Researcher: A phenylalanine near the very end of the chain marks this largely helical site on our target, a BCR family protein from the Terrabacteria group.

The target sequence is: MPASYAASKEDLLRRLKKIEGQVKGIQRMVDEEQYCVDVMIQIAAVRAALNKVGTIIFEHHTRGCLKYAMEEGKVDEMVDELIQVMGKFGS

The starting design, a 63-residue minibinder, is: MSITDELMDIVDDTFDFVLDFMEEVQDNGGADGDTYLLANKIAFDLIEADLQTVRRIYKRYQQ

Predicted structure:
């Protein structure tokens, strides 16, 4: 069965490929012993990009789960679960 | 349209806004990590608030 985020697969992979390049850039900055604050800023940019990727995936998960829960009358339980998952993801 | 369909549209709109917001913060290249951290917290707070609101409306107006 296709994953819930299958429709965004190409966008997710494109974003992850850019993130891979950003991480390689950080490796070079560390090897060159660049100023630590400059390295930390680039780390923050990578974290933001990864958070965006995670939020796209969570969107797809949320849409599928919530639609099912409304059809089955289990919205209370599902919303609680989604918030709990989001808390683990965002920490 | 069913209330379920309308509520799903609200969820979709919230995610669209949040994803655009996160992209704008990324594109502006925040000056420090605190900006990225704050934007992420705002984004997730908005999603949580939306889900709580959608649940409340569903429970109140569903048959």
């Amino acid at each position: 069965m296709p994953a819930s985020y299958a429709a965004s697969k190409e966008d997710l992979l494109r974003r992850l490929k850019k993130i891979e390049g950003q991480v390689k850039g950080i490796q070079r900055m560390v090897d060159e012993e660049q100023y630590c604050v400059d390295v930390m800023i680039q780390i923050a940019a990578v974290r933001a990009a990864l958070n965006k990727v995670g939020t796209i995936i969570f969107e797809h998960h949320t849409r599928g789960c919530l639609k099912y829960a409304m059809e089955e009358g289990k919205v209370d339980e599902m919303v609680d679960e989604l918030i709990q998952v989001m808390g683990k993801f965002g920490s | 349209m069913s209330i379920t369909d309308e509520l799903m549209d609200i969820v979709d709109d919230t995610f669209d806004f949040v994803l655009d917001f996160m992209e704008e913060v990324q594109d502006n290249g925040g000056a420090d990590g605190d900006t990225y951290l704050l934007a992420n917290k705002i984004a997730f707070d908005l999603i949580e608030a939306d889900l709580q609101t959608v649940r409340r409306i569903y429970k109140r107006y569903q048959q």

Modeller: The binder lays two helices across that site. All the structures are predicted, and every change in binding is a computed judgement of those structures, with nothing measured. Each variant is compared with the incumbent, the best design so far.

Researcher: Take E23→Y, F44→I, I47→Y and K59→R together. Binder E23 forms salt bridges with target R15 and K52, and K59 with target D76. F44 rests on target M86, F89 and G90, and I47 on target M86.

Modeller: The variant underperforms in silico and is dropped. It has no reliable pose, so its contacts are unknown. Losing an acid between two bases or reshaping the hydrophobic contact could each be responsible.

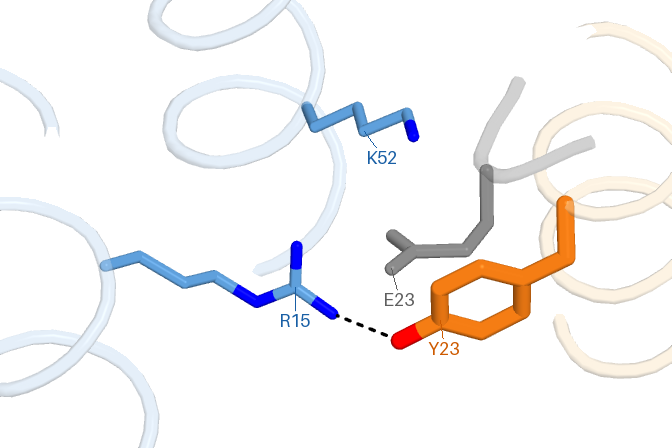
E23→Y beside target R15 and K52, with the old side chain gray, the new one orange and target residues blue. Each close-up shows one of several predicted models, with close polar atoms joined by dashes; the text counts only contacts that most of the models share.

Researcher: What about A31→G, in the binder's loop, where the alanine only grazes target I41?

Modeller: In silico it is about level with the incumbent, which stays. Glycine grazes the same residue, so the methyl group probably contributes little.

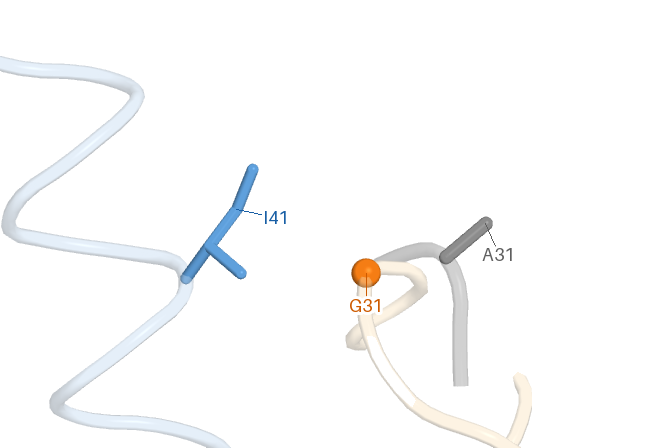
A31→G near target I41.

Researcher: And D12→R? The aspartate makes a salt bridge with target R63.

Modeller: This one underperforms in silico and is set aside. No pose is dependable, but the likely cause is that an attractive pair gives way to two positive charges.

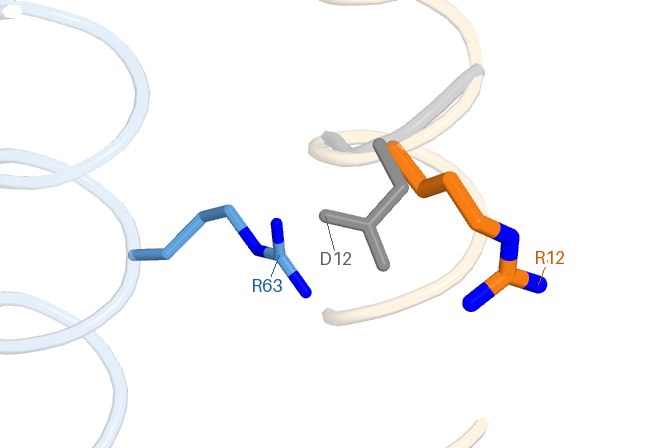
D12→R near target R63, with the variant laid onto the earlier design's pose.

Researcher: Consider T4→E, Y36→Q and L37→F. On the target, T4 touches M70, Y36 covers A44, A45 and A48, and L37 just brushes R47.

Modeller: Together they outperform the starting design in silico and give a new incumbent. E4 still meets target M70, Q36 keeps only target A48, and F37 finds no consistent partner. Binder L51 gains target L82, while binder M8 and R55 lose target L66 and V75 respectively. These contacts don't explain the gain or single out a mutation.

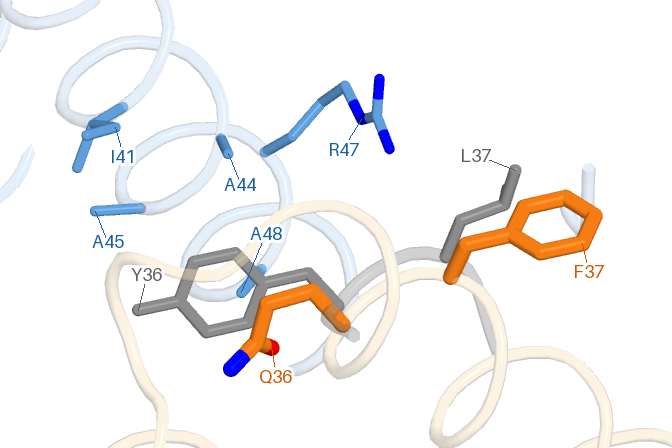
Y36→Q and L37→F with target I41, A44, A45, R47 and A48.

Researcher: How do F15→W, D16→I and L51→I fare? F15 sits against target T55, F58, E59 and T62, D16 is near the like-charged target E59, and L51 touches target L82.

Modeller: They underperform by a wide margin in silico, so none is kept. The pose is uncertain. Removing a repulsion ought to help, which suggests that tryptophan is too bulky or that a beta-branched isoleucine fits its helix poorly.

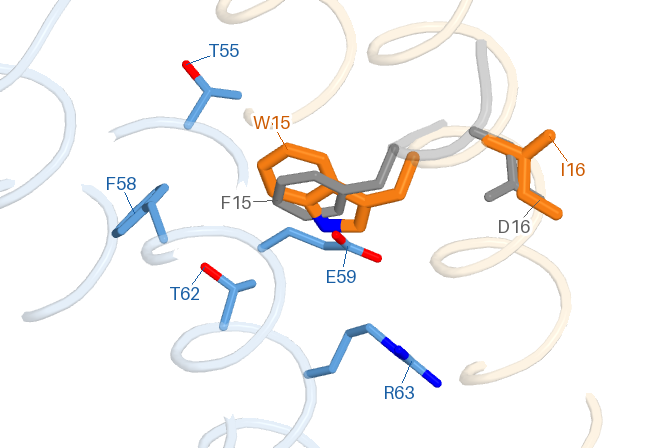
F15→W and D16→I with target T55, F58, E59, T62 and R63.

Researcher: Now Q26→M with D50→A. Q26 lies against target A49, and D50 has no regular contact.

Modeller: The pair outperforms the incumbent in silico and replaces it. M26 reaches target A48, A49 and K52, though binder M8 loses target M70. Methionine plausibly suits the alanine methyls and the lysine's hydrocarbon stem. A50 remains off the interface, but it could contribute by favoring the helix.

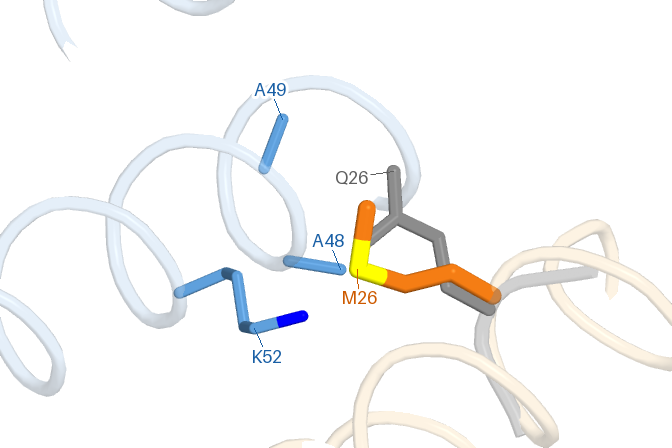
Q26→M with target A48, A49 and K52.

Researcher: What happens with D34→F, K41→R, R56→D and Y61→H? None of the old residues touches the target consistently.

Modeller: This set outperforms in silico, and all four mutations carry forward. F34 settles onto target M40, I41 and A44, while the other three still lack a steady partner. Binder D32 picks up target I41, F37 picks up target R47, and M8 regains target M70. Binder M26 and Q36 lose target A48, and Q52 loses target I83. A ring covering a nonpolar patch is the likeliest explanation, though it is not tested alone.

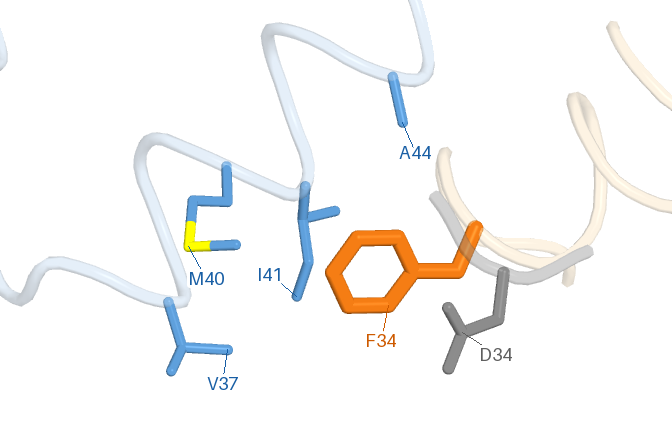
D34→F with target V37, M40, I41 and A44, with the old binder laid onto the new pose.

Researcher: Take E4→K and M22→Q. E4 touches target M70, and M22 lies along target N51, K52 and T55.

Modeller: In silico the variant underperforms heavily, and the incumbent stands. K4 keeps its contact. Q22 stays on target K52 and hydrogen bonds to target T55, but leaves target N51. Binder N40 also loses its hydrogen bond to target N51 and its contact with target A48, and D32 leaves target I41. Nonpolar packing may matter more here than a new hydrogen bond, although the charge reversal could also hurt.

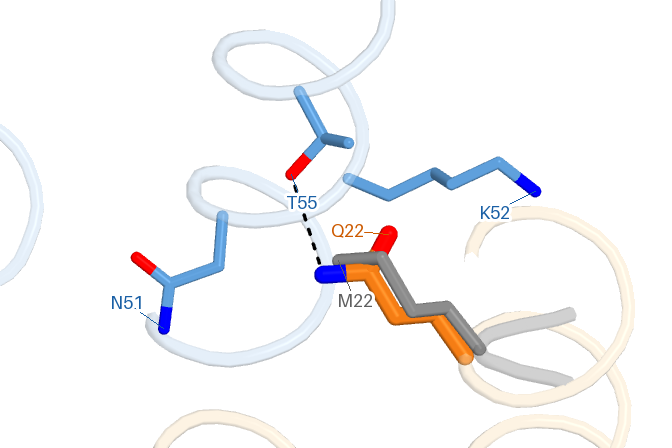
M22→Q with target N51, K52 and T55.

Researcher: And F15→I, D32→F and F37→I? F15 occupies the patch formed by target T55, F58, E59 and T62. D32 touches target I41, and F37 touches target R47.

Modeller: The incumbent stays, because this underperforms severely in silico and yields no trustworthy pose. Isoleucine may fill the space of F15 poorly, as tryptophan may, but the other mutations cloud that inference.

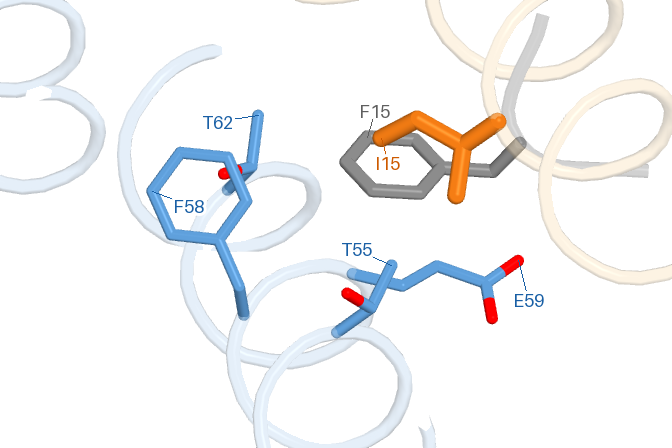
F15→I with target T55, F58, E59 and T62.

Researcher: Consider L19→Y, D32→I and Y58→I. L19 contacts target K52, T55 and I56, with a backbone hydrogen bond to that lysine. D32 meets target I41, and Y58 meets target V75.

Modeller: It underperforms greatly in silico and is discarded. Y19 keeps those neighbors and hydrogen bonds to target E59, but lacks the backbone bond. I32 loses steady contact, and I58 touches target M70 and V75. Binder F15 slips off target T62, and D12 comes near the like-charged target E59. The larger tyrosine may be displacing the first helix.

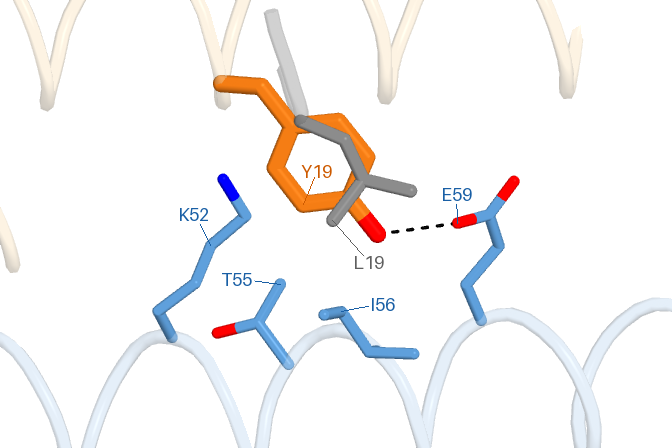
L19→Y with target K52, T55, I56 and E59.

Researcher: What of Q36→Y, N40→D, Q52→N and R55→P? Q36 skims target A45 and A48, and Q52 skims target I83. N40 touches target A48 and hydrogen bonds to target N51. R55 lies on target D76 and V79 and forms a salt bridge with target D80.

Modeller: The result underperforms sharply in silico, so nothing carries forward. Y36 covers target A44, A45 and A48, D40 keeps the hydrogen bond, and N52 changes little. However, P55 loses the salt bridge, and binder F34 comes away from target M40 and I41. Proline is a natural suspect, since it removes the charge and tends to disrupt a helix.

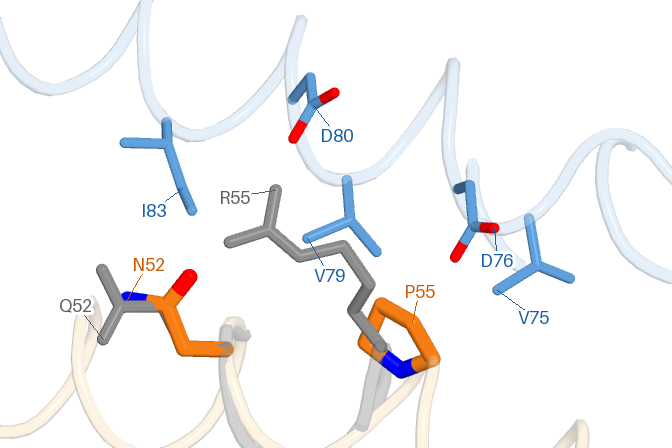
R55→P and Q52→N with target V75, D76, V79, D80 and I83.

Researcher: How about F44→A with I47→F? F44 contacts target N51, M86, F89 and G90, and I47 contacts target M86.

Modeller: That pair underperforms by a long way in silico and is not retained. Without a credible pose, I can only infer that a ring one turn along does not replace the one removed.

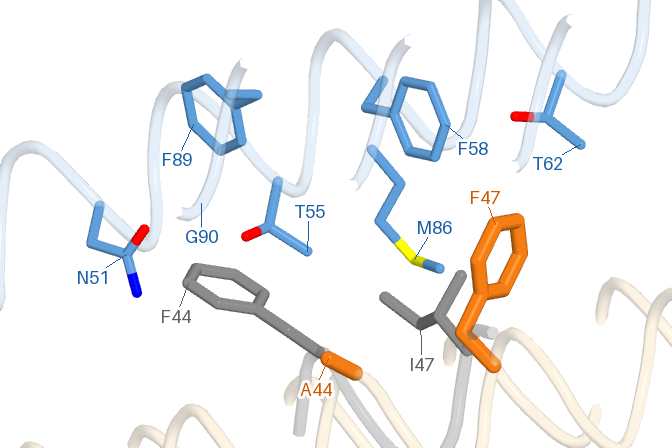
F44→A and I47→F with target N51, T55, F58, T62, M86, F89 and G90.

Researcher: And M26→D alone? In the incumbent, the methionine rests on target K52.

Modeller: By itself it underperforms markedly in silico, and methionine stays. D26 hardly reaches the lysine, and binder D32 loses target I41. An acid near a lysine looks attractive, but this position seems to favor length and a nonpolar surface.

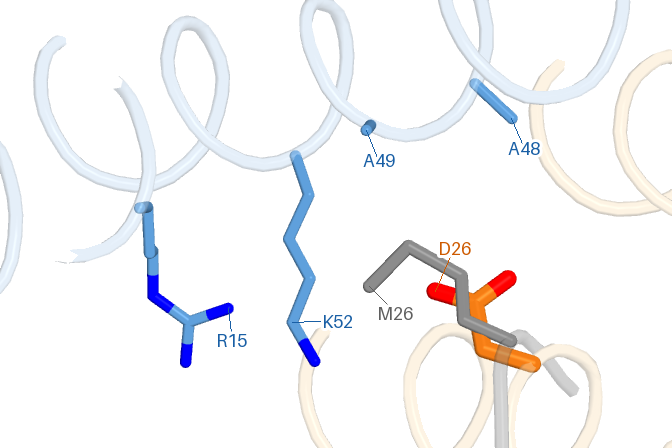
M26→D with target R15, A48, A49 and K52.

Researcher: Take V11→I and R60→K. V11 lightly touches target T62, R63 and L66, while R60 has no lasting contact.

Modeller: There is little to choose between the designs in silico, so the incumbent remains. I11 sits against target L66, and K60 stays unengaged. Both conservative mutations appear tolerated without adding much.

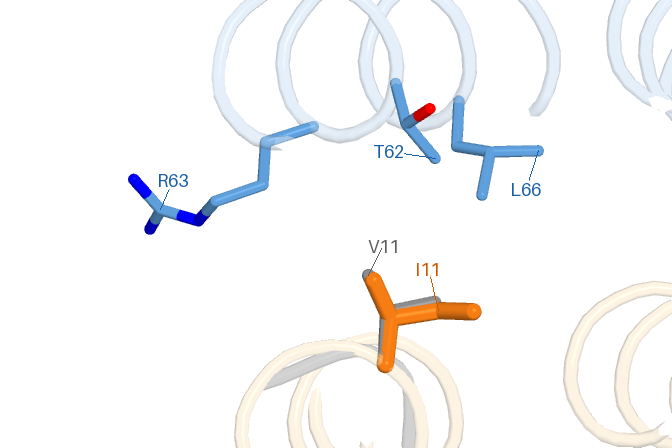
V11→I with target T62, R63 and L66.

Researcher: Now E4→L, M8→Y, F15→L and M22→N. On the target, E4 touches M70, and M8 touches R63 and M70. F15 contacts T55, F58, E59 and T62, and M22 contacts N51, K52 and T55.

Modeller: This variant underperforms drastically in silico and is dropped, with its pose unresolved. Losing the ring at 15 and making 22 polar both echo earlier losses, but neither effect is isolated.

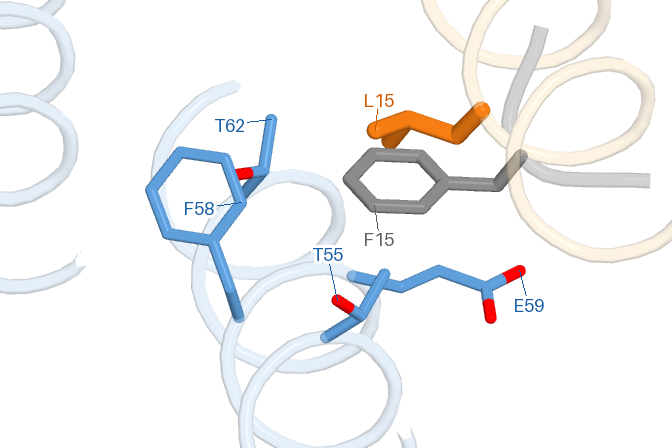
F15→L with target T55, F58, E59 and T62.

Researcher: What does F37→L do? The phenylalanine lies against target R47.

Modeller: It outperforms the incumbent by a large margin in silico and takes its place. L37 contacts target A44 and A48 as well as R47, so the smaller side chain probably nestles better against this alanine-rich stretch. This restores the starting residue, suggesting that the earlier gain involving L37→F came from its companion mutations, or that the surroundings have since changed.

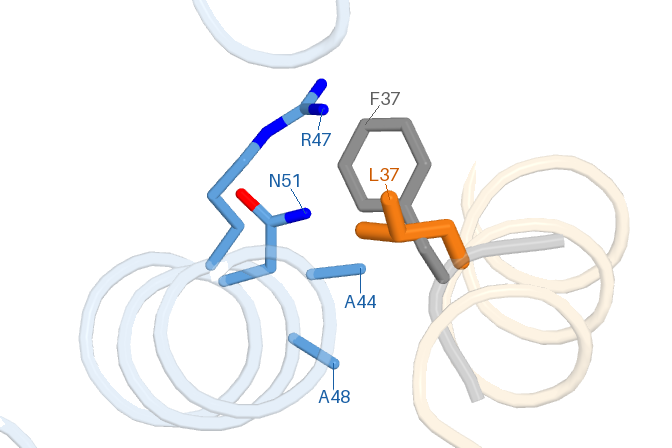
F37→L with target A44, R47, A48 and N51.

Researcher: Consider M22→G and F44→S. M22 lies on target N51, K52 and T55, and F44 on target N51, M86, F89 and G90.

Modeller: In silico they underperform substantially, and both are rejected. G22 only brushes target K52, and S44 only brushes target M86. Binder M26 leaves target K52, and R41 loses a hydrogen bond to the backbone of target G90. Contacts gained elsewhere apparently cannot make up for two large nonpolar side chains.

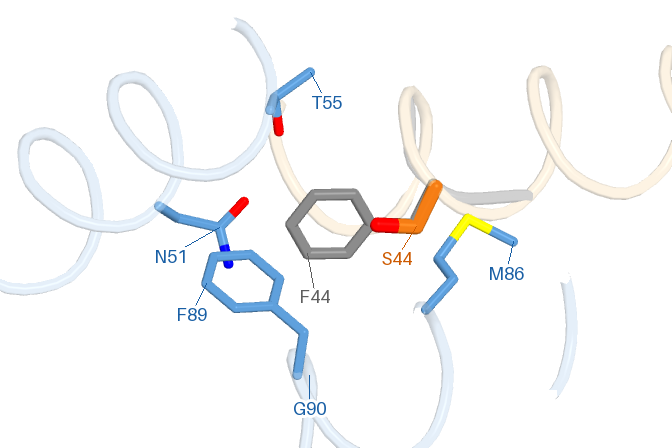
F44→S with target N51, T55, M86, F89 and G90.

Researcher: And E4→D, N40→Y and F44→M? E4 touches target M70, and N40 touches target A48 and hydrogen bonds to target N51. F44 sits among target N51, M86, F89 and G90.

Modeller: The combination underperforms in silico, leaving the incumbent in place. D4 keeps its contact, but Y40 touches target N51 without the hydrogen bond. M44 meets target T55 and M86 and misses F89 and G90, while binder R41 loses its backbone bond to target G90. Methionine may be an incomplete substitute for the ring, though the tyrosine could share the blame.

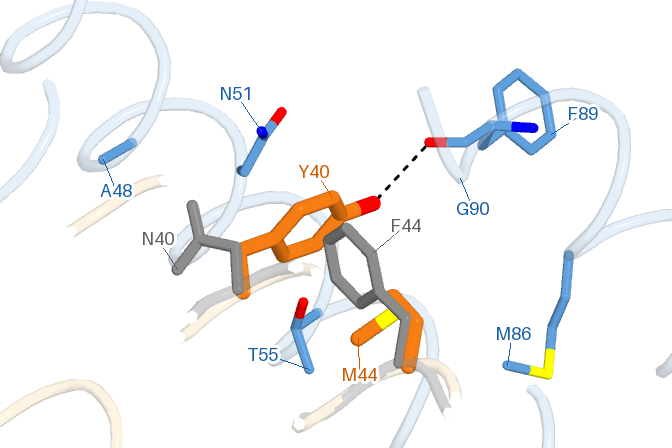
F44→M and N40→Y with target A48, N51, T55, M86, F89 and G90.

Researcher: Which design is best overall?

Modeller: The F37→L variant, which far outperforms the start in silico and has a confidently predicted interface. It carries T4→E, Q26→M, D34→F, Y36→Q, K41→R, D50→A, R56→D and Y61→H.

Its sequence is: MSIEDELMDIVDDTFDFVLDFMEEVMDNGGADGFTQLLANRIAFDLIEAALQTVRDIYKRHQQ

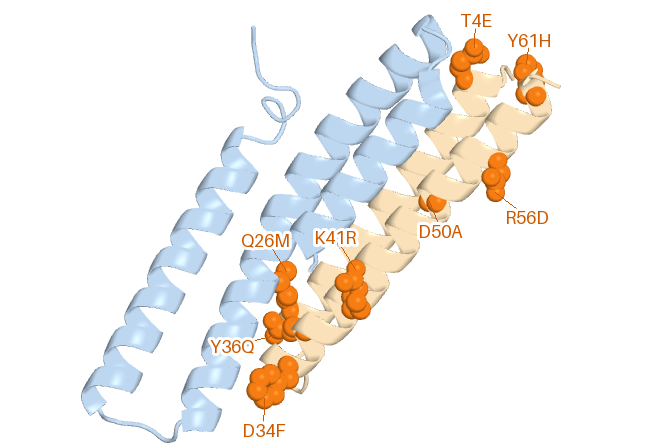
The final complex, with the target pale blue, the binder pale orange and side chains that differ from the start as orange spheres.

Researcher: So what does this target want from a binder?

Modeller: The predictions favor phenylalanine at binder position 15, against target T55, F58, E59 and T62, and at 44, against target M86, F89 and G90. Every variant replacing either ring underperforms, though always with other mutations present. They also favor flexible nonpolar side chains, binder L19, M22 and M26, around target K52. The patch from target M40 to A48 appears to suit a ring at binder position 34 and, on firmer evidence, leucine at 37.

Polar partners complete the modelled interface: binder D12 with target R63, E23 with target R15 and K52, N40 with target N51, and R55 and K59 with target D80 and D76. The clearest things to avoid are arginine at binder position 12 and aspartate at 26, each unfavorable alone. More tentatively, the predictions disfavor a polar residue or glycine at 22, tyrosine at 19, and proline in the helix at 55.